# Editing a minibinder against a DUF4469 domain

A site built from β-strands poses a mixed chemical problem. Its exposed backbone groups need hydrogen-bond partners, its hydrophobic side chains need cover, and the charged residues among them give up their water only at a cost. The target here, a DUF4469 domain-containing protein from Planctomycetaceae, presents such a surface to an 84-residue minibinder. None of these binders has been made or assayed, so every structure and every effect on binding is a computed prediction.

Target sequence: MYSYDVKVLPENTSLWGGAGITKPISGNALLICRNDELGVPLNLFTQNRDDLEIPFGTLAPGETYIFRLNEITLVGAKTTDDVSDSVVRCTIVCPQSS

Starting binder: DLEELIFELAQLFMELMDKIDEKDDEEAQEEIQEIYEDFQEIAESPDEAEVGFVPLGKNRFELAIKFNDSDMEKMAEILREALQ

Computed backbone of the complex, before any changes:
Amino acid sequence: MYSYDVKVLPENTSLWGGAGITKPISGNALLICRNDELGVPLNLFTQNRDDLEIPFGTLAPGETYIFRLNEITLVGAKTTDDVSDSVVRCTIVCPQSS
Amino acid sequence: DLEELIFELAQLFMELMDKIDEKDDEEAQEEIQEIYEDFQEIAESPDEAEVGFVPLGKNRFELAIKFNDSDMEKMAEILREALQ
């Protein structure tokens, strides 16, 4: 398990993955994303191996999403306005529970 | 605190996904729907879905959970009940 912060911009910003990742990760790893309570609402999206961008919802300030990285090559976000940034705390959890 | 509770939720979520993965597609969809309905009671708002889906393409979806900081303990209780 490890954590890192991402500054999400009004344009597409990678939370995990992106350019140079051409194969999906194991379907058992989890991504945990928490939008900081001082941030702004975000639009979230994923990409698959075919680089198809698929929106999958919003993440309001102080909210957390947990999901598996099954068949996903990128998880991204952008802020909902044209001027604001948000900090998202990302954590990767591997399926081995030792 | 906050990080410890988020870690507990992640562990409960992993255990739940392992349980769902053992089911056939129809049984899995029924259980996901029941979990979704339980989590919606916590949100009390249609705009605050507590369970979502990450699209995998071709009408396939992965279960996701979404929650705010004040709902973490309620979320943990729902996950524990789903695992019983």

Each variant is made from the working design, the best so far, and compared with it. Residues belong to the binder unless marked as the target's.

## M17A, E62Q and I65V

Met17, in helix 1, rests against target Arg68. In strand 2, Glu62 forms a salt bridge with that arginine and a hydrogen bond with target Asn70, while Ile65 meets target Ile66 through both backbone pairing and packing.

The variant underperforms the starting design in silico. Ala17 and Val65 keep their partners, but Gln62 only grazes target Arg68 and Ile72. The lost polar contacts may contribute, though the edits cannot be separated here.

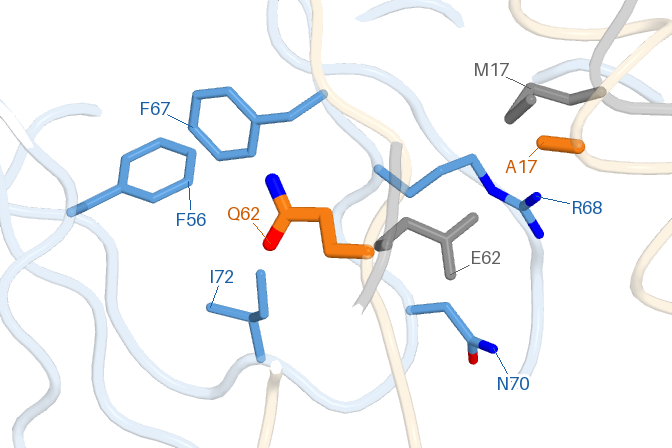
E62Q and M17A near target Arg68, Asn70 and Ile72, with old side chains gray, new ones orange and target residues blue. These views use one predicted model apiece and draw its polar contacts as dashes; the text follows the consensus of the predictions, so the two can differ.

## I65V

This edit alone removes one carbon from the side chain that lies against target Ile66. In silico, the result underperforms the starting design. Val65 retains both the backbone hydrogen bond and the packing, so the contacts offer no clear explanation; isoleucine may simply fill the space better.

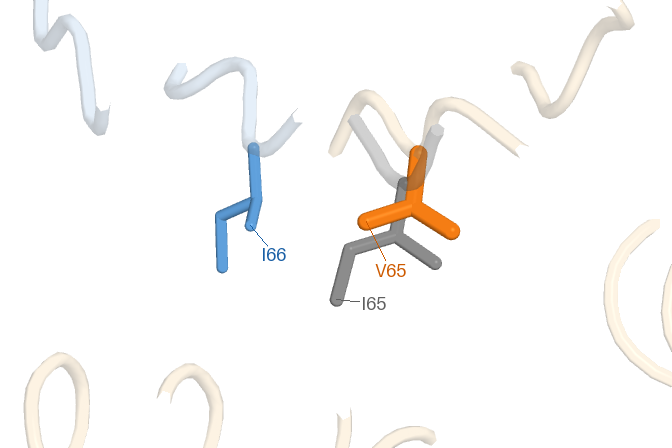
I65V beside target Ile66.

## I6L, M14V and E62Q

In helix 1, Ile6 touches target Ile32, and Met14 spans target Leu30, Val93 and Pro95. Glu62 pairs with target Arg68.

Together the edits underperform in silico. Leu6 keeps its partner, Val14 exchanges target Val93 for Asn28, and Gln62 moves onto target Phe56. Valine's short reach and poor helix propensity are plausible costs, as is the missing salt bridge.

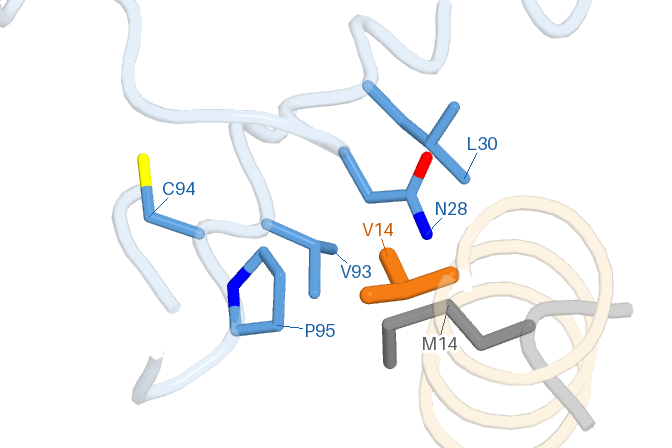
M14V among target Asn28, Leu30, Val93 and Pro95.

## I6F, R60N and D69G

Ile6 sits on target Ile32, and Arg60, in strand 2, has no consistent partner. The loop residue Asp69 makes a salt bridge to target Arg34 and a backbone hydrogen bond to target Gly62.

This combination underperforms severely in silico, with no reliable placement on the target. Glycine removes a charge and loosens the backbone, while phenylalanine adds bulk, but either explanation is conjecture.

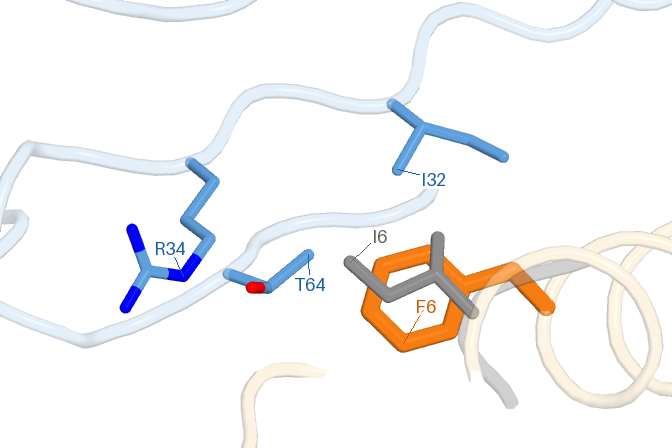
I6F near target Ile32, Arg34 and Thr64.

## M17A, E62R and D69E

All three original residues meet arginines: Met17 and Glu62 contact target Arg68, and Asp69 contacts target Arg34. The variant underperforms by a wide margin in silico, and its binding arrangement is uncertain. Repulsion between Arg62 and target Arg68 is a reasonable suspect, although the longer Glu69 could also fit poorly.

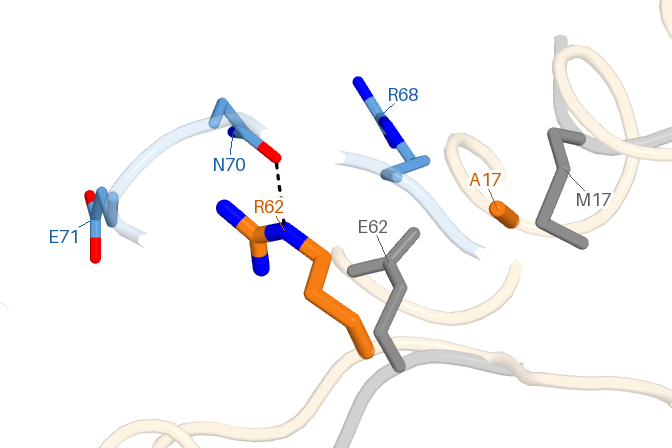
E62R and M17A near target Arg68, Asn70 and Glu71.

## M72E

Met72 lies in helix 3 and has no lasting contact with the target. With glutamate there, the design roughly matches its parent in silico. Glu72 also stays off the interface, which probably explains the tolerance despite some shifts in packing elsewhere. The starting binder remains the working design.

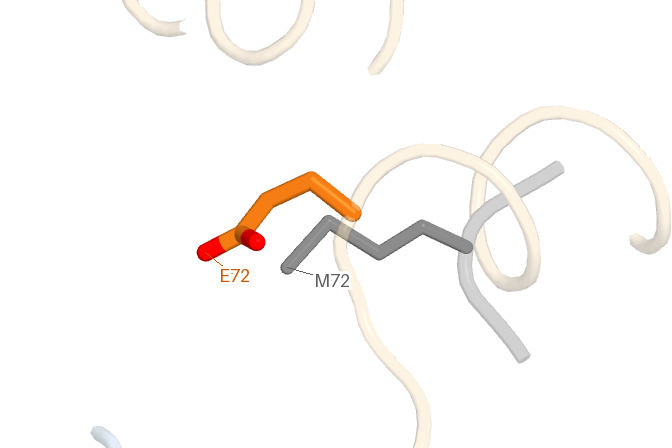
M72E, with the old binder overlaid on the new pose and no target residue near enough to draw.

## F67H

Phe67, in strand 2, pairs its backbone with target Thr64 and lays its ring against target Thr64 and Ile66. Histidine underperforms it greatly in silico, and no dependable complex emerges. Because the edit stands alone, this position is clearly sensitive in the model. A smaller, more polar ring probably makes a poor substitute in hydrophobic packing.

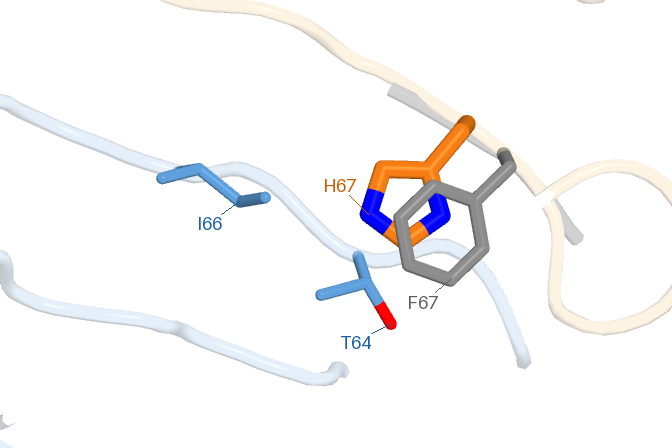
F67H beside target Thr64 and Ile66.

## E62Q, M75L and A76V

Glu62 engages target Arg68 and Asn70, whereas Met75 and Ala76, in helix 3, make no persistent target contact.

In silico this variant outperforms the starting binder, and it becomes the working design. Gln62 hydrogen-bonds to target Arg68, including its backbone; an amide can donate hydrogen bonds as well as accept them, which a carboxylate cannot. Elsewhere, Leu9 reaches target Ile66, Glu48 target Glu63, and Leu56 target Ile72.

E62Q also appears in two earlier variants that underperform, so it cannot simply take the credit. The helix 3 edits may help by adjusting the binder's own packing. All three carry forward.

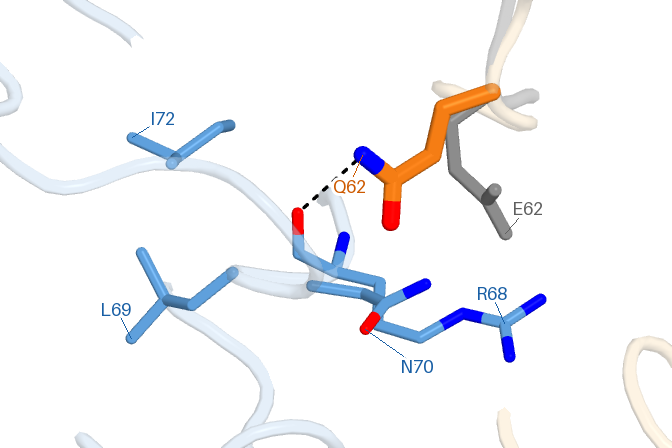
E62Q beside target Arg68, Leu69, Asn70 and Ile72.

## A10E, M17Y and K66E

In helix 1, Ala10 touches target Val93 and Met17 touches target Arg68. Lys66, in strand 2, lies along target Leu59 and Tyr65, hydrogen-bonds to the backbone of target Thr58 and forms a salt bridge with target Glu63.

The edited binder underperforms heavily in silico and cannot be placed with confidence. Glu10 would bring charge to a hydrophobic patch, Glu66 would face another acid, and Tyr17 might crowd its neighbors. Any of these could contribute.

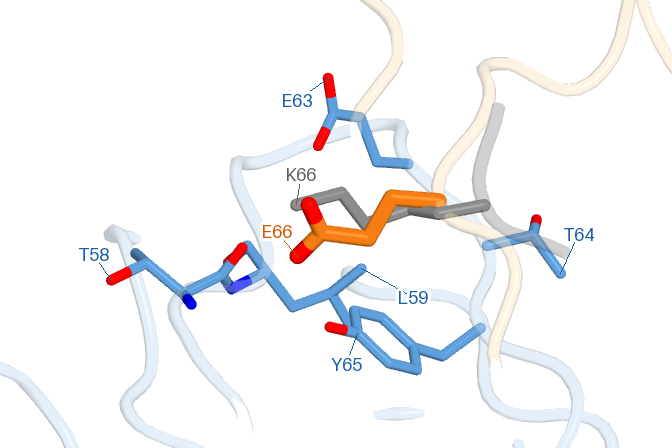
K66E among target Thr58, Leu59, Glu63 and Tyr65.

## F67L

Leucine replaces the ring that covers target Thr64 and Ile66. The variant sharply underperforms the working design in silico. Leu67 preserves the backbone hydrogen bond but loses the packing against both residues. Taken with histidine, this suggests that neither a ring nor hydrophobicity suffices alone, and that the position suits phenylalanine's large, nonpolar face.

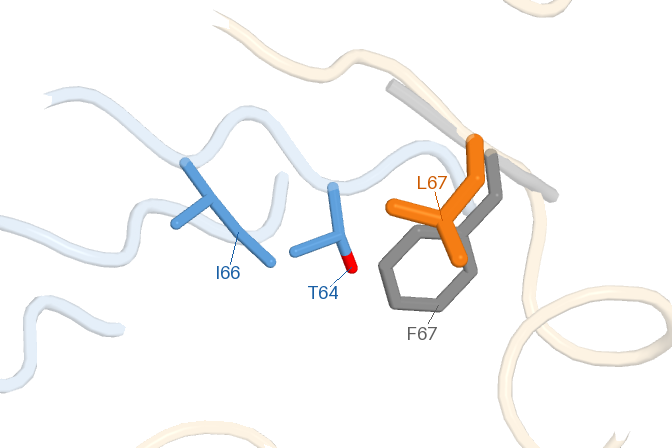
F67L beside target Thr64 and Ile66.

## M17A

Met17, which leans on target Arg68, is now shortened with no accompanying edit. Alanine outperforms methionine in silico, and the edit joins the working design.

Ala17 still touches the arginine, and neighboring Asp18 gains a salbridge-forming position against it. Pro55 also meets target Ile54, and Asp69 adds a hydrogen bond to target Thr64. The smaller side chain may let the arginine approach the helix's acidic residues. Both earlier variants containing M17A underperform, which shows how companion edits or a different background can hide a useful change.

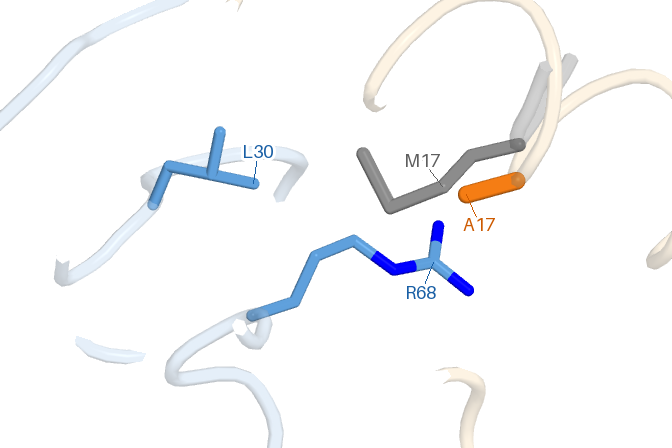
M17A near target Leu30 and Arg68.

## F53L

Phe53 belongs to strand 1 and has no regular partner on the target. The variant comes out about level in silico and is not adopted. Leu53 likewise makes no sustained contact, and presumably serves the binder's fold about as well.

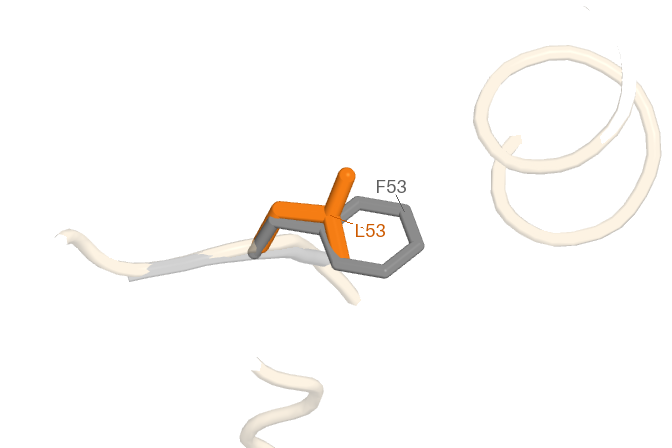
F53L, with no target residue close enough to show.

## I65E, F67Y and D69E

Ile65, Phe67 and Asp69 make backbone hydrogen bonds to target Ile66, Thr64 and Gly62, respectively, and Asp69 also pairs with target Arg34. Changing all three gives a binder that underperforms drastically in silico, without a trustworthy pose. Backbone pairing depends on side chains fitting alongside it, and a new charge, an added hydroxyl or a longer acid could each upset that fit.

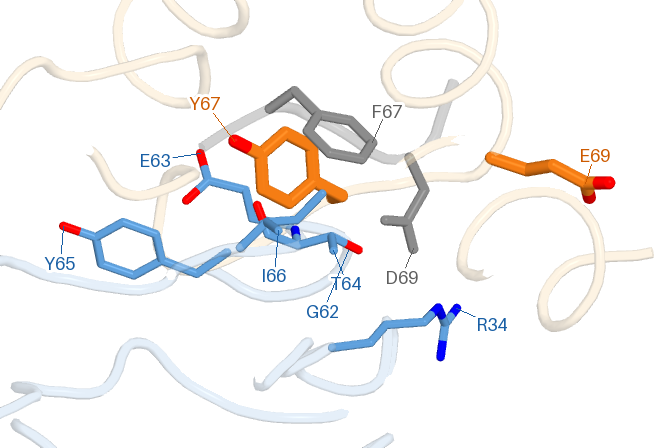
D69E and F67Y near target Arg34, Gly62, Thr64 and Ile66, with the variant overlaid on the earlier design's pose.

## A10W, I65F and N68Y

Ala10 contacts target Val93, Ile65 pairs with target Ile66, and Asn68, in strand 2, just brushes target Gly62 and Glu63.

The aromatic replacements strongly underperform in silico. Yet each finds packing: Trp10 on target Leu30 and Val93, Phe65 on target Ile66, and Tyr68 on target Glu63. Meanwhile Asp18 loses its salt bridge, and Asp69 no longer packs against target Arg34. The added bulk may buy local contact at the expense of the overall fit.

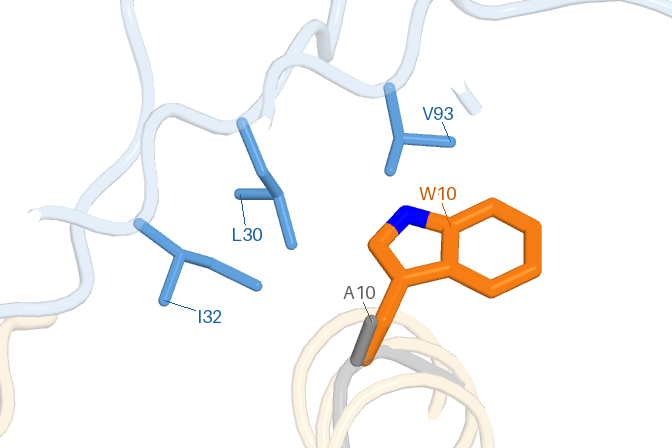
A10W among target Leu30, Ile32 and Val93.

## E48R, A64Q and K66N

The loop residue Glu48 sits against the similarly charged target Glu63. Ala64 touches target Tyr65, and Lys66 contacts target Thr58, Leu59 and Tyr65.

In silico, this set underperforms by a large margin. Arg48 gains a salt bridge to target Glu63 and hydrogen bonds to target Thr58, and Gln64 stays on target Tyr65. Asn66 hydrogen-bonds to target Glu63 but no longer reaches target Thr58 or Leu59, and the Asp18 salt bridge disappears. Such losses may outweigh the attractive new charge pair.

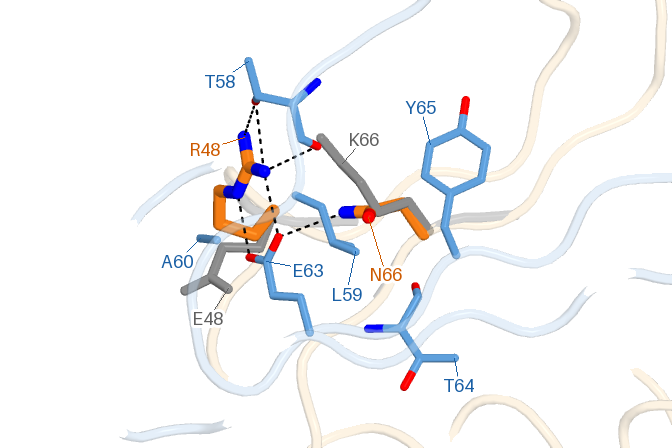
K66N and E48R near target Thr58, Leu59, Glu63 and Tyr65.

## K66R

Lys66 hydrogen-bonds to the backbone of target Thr58 while lying across target Leu59 and Tyr65. Arginine underperforms it in silico. Arg66 keeps the packing and forms a salt bridge with target Glu63, but the bond to target Thr58 is gone, as is Asp69's bond to target Thr64. The geometry of lysine's amino group seems to matter beyond its charge.

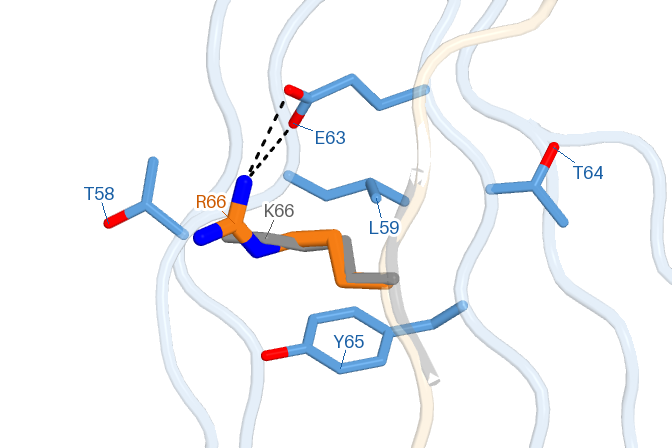
K66R among target Thr58, Leu59, Glu63 and Tyr65.

## E48Y, P55N and Q62K

Glu48 adjoins target Glu63, Pro55 in strand 1 rests on target Ile54, and Gln62 bonds to the backbone of target Arg68.

The variant underperforms markedly in silico, falling far behind the working design. Tyr48 keeps its neighbor, Asn55 loses contact, and Lys62 lies on target Phe56 and Ile72 instead. Like the earlier Arg62, lysine may be repelled by target Arg68, though neither edit is tested alone.

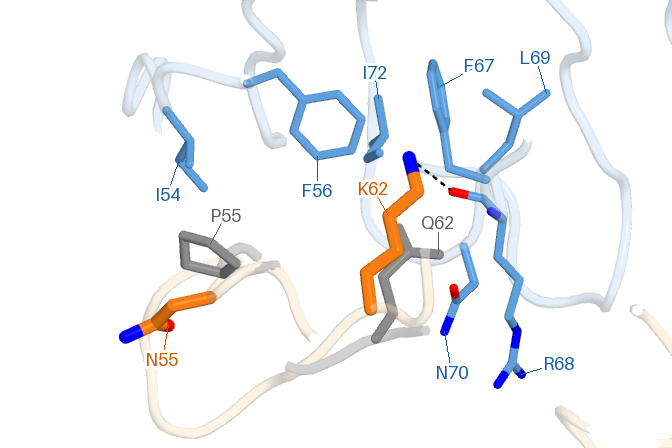
Q62K and P55N near target Ile54, Phe56, Arg68 and Ile72.

## E3D

Glu3, near the start of helix 1, touches target Met1. Shortening it leaves performance essentially unchanged in silico, and the working design keeps glutamate. Asp3 only skims the methionine, suggesting that this peripheral contact contributes little.

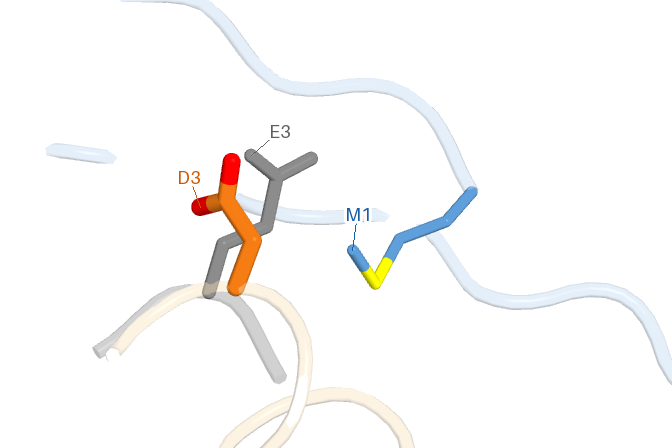
E3D beside target Met1.

## L63V

Leu63, in strand 2, makes glancing contact with target Ile66 and Phe67. Valine performs about equally in silico and is not carried forward. Val63 faintly touches target Phe67 alone, so there is apparently little interface to lose here.

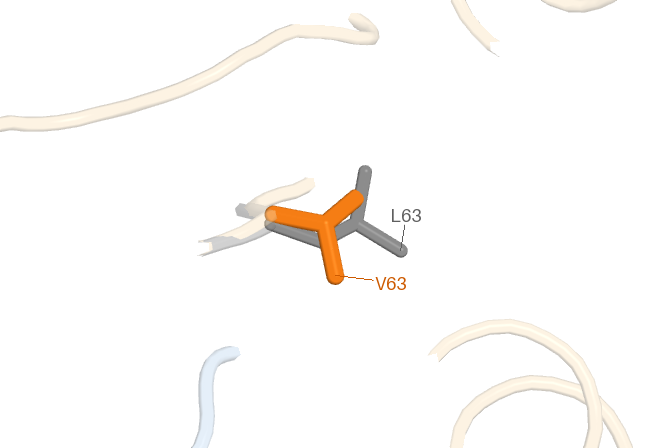
L63V, with no target residue within drawing range.

## The resulting design

The best design overall carries M17A, E62Q, M75L and A76V. It far outperforms the starting binder in silico, and its interface is predicted with confidence.

Final binder: DLEELIFELAQLFMELADKIDEKDDEEAQEEIQEIYEDFQEIAESPDEAEVGFVPLGKNRFQLAIKFNDSDMEKLVEILREALQ

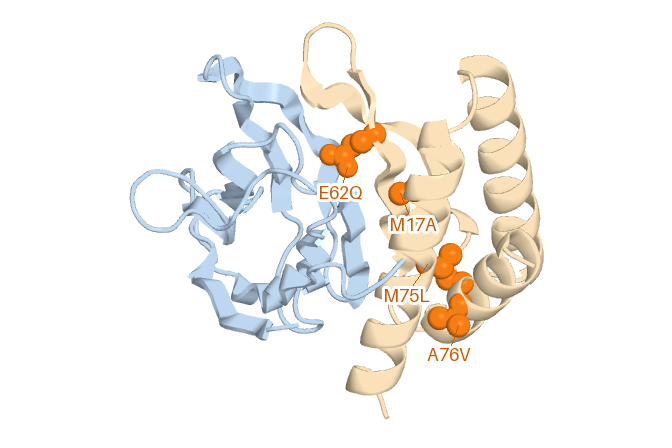
The final complex, with the target pale blue, the binder pale orange and side chains that differ from the start as orange spheres.

## What this target wants from a binder

The predictions favor backbone pairing from binder positions 65, 67 and 69 to target Ile66, Thr64 and Gly62. Single edits give the firmest guidance along this stretch: isoleucine over valine at 65, lysine over arginine at 66, and especially phenylalanine over histidine or leucine at 67. Asp69 supplies an acid for target Arg34, though its replacements are tested only in combination.

Around target Arg68, the favored arrangement is a small Ala17, acidic Asp18 and Asp21, and a neutral, hydrogen-bonding Gln62, whose gain is seen only together with Leu75 and Val76. Ala10, Phe13 and Met14 provide nonpolar cover for the patch around target Leu30 and Val93, while Val54, Pro55 and Leu56 cover target Phe56, Ile54 and Ile72.

Positions 3, 53, 63 and 72 tolerate the edits tried. The combined variants argue, less firmly, against positive charge at 62, acids at 10, 65 or 66, and large aromatics at 10 or 65. Above all, the predictions favor preserving the fit of the paired strand over adding a new salt bridge or more bulk beside it.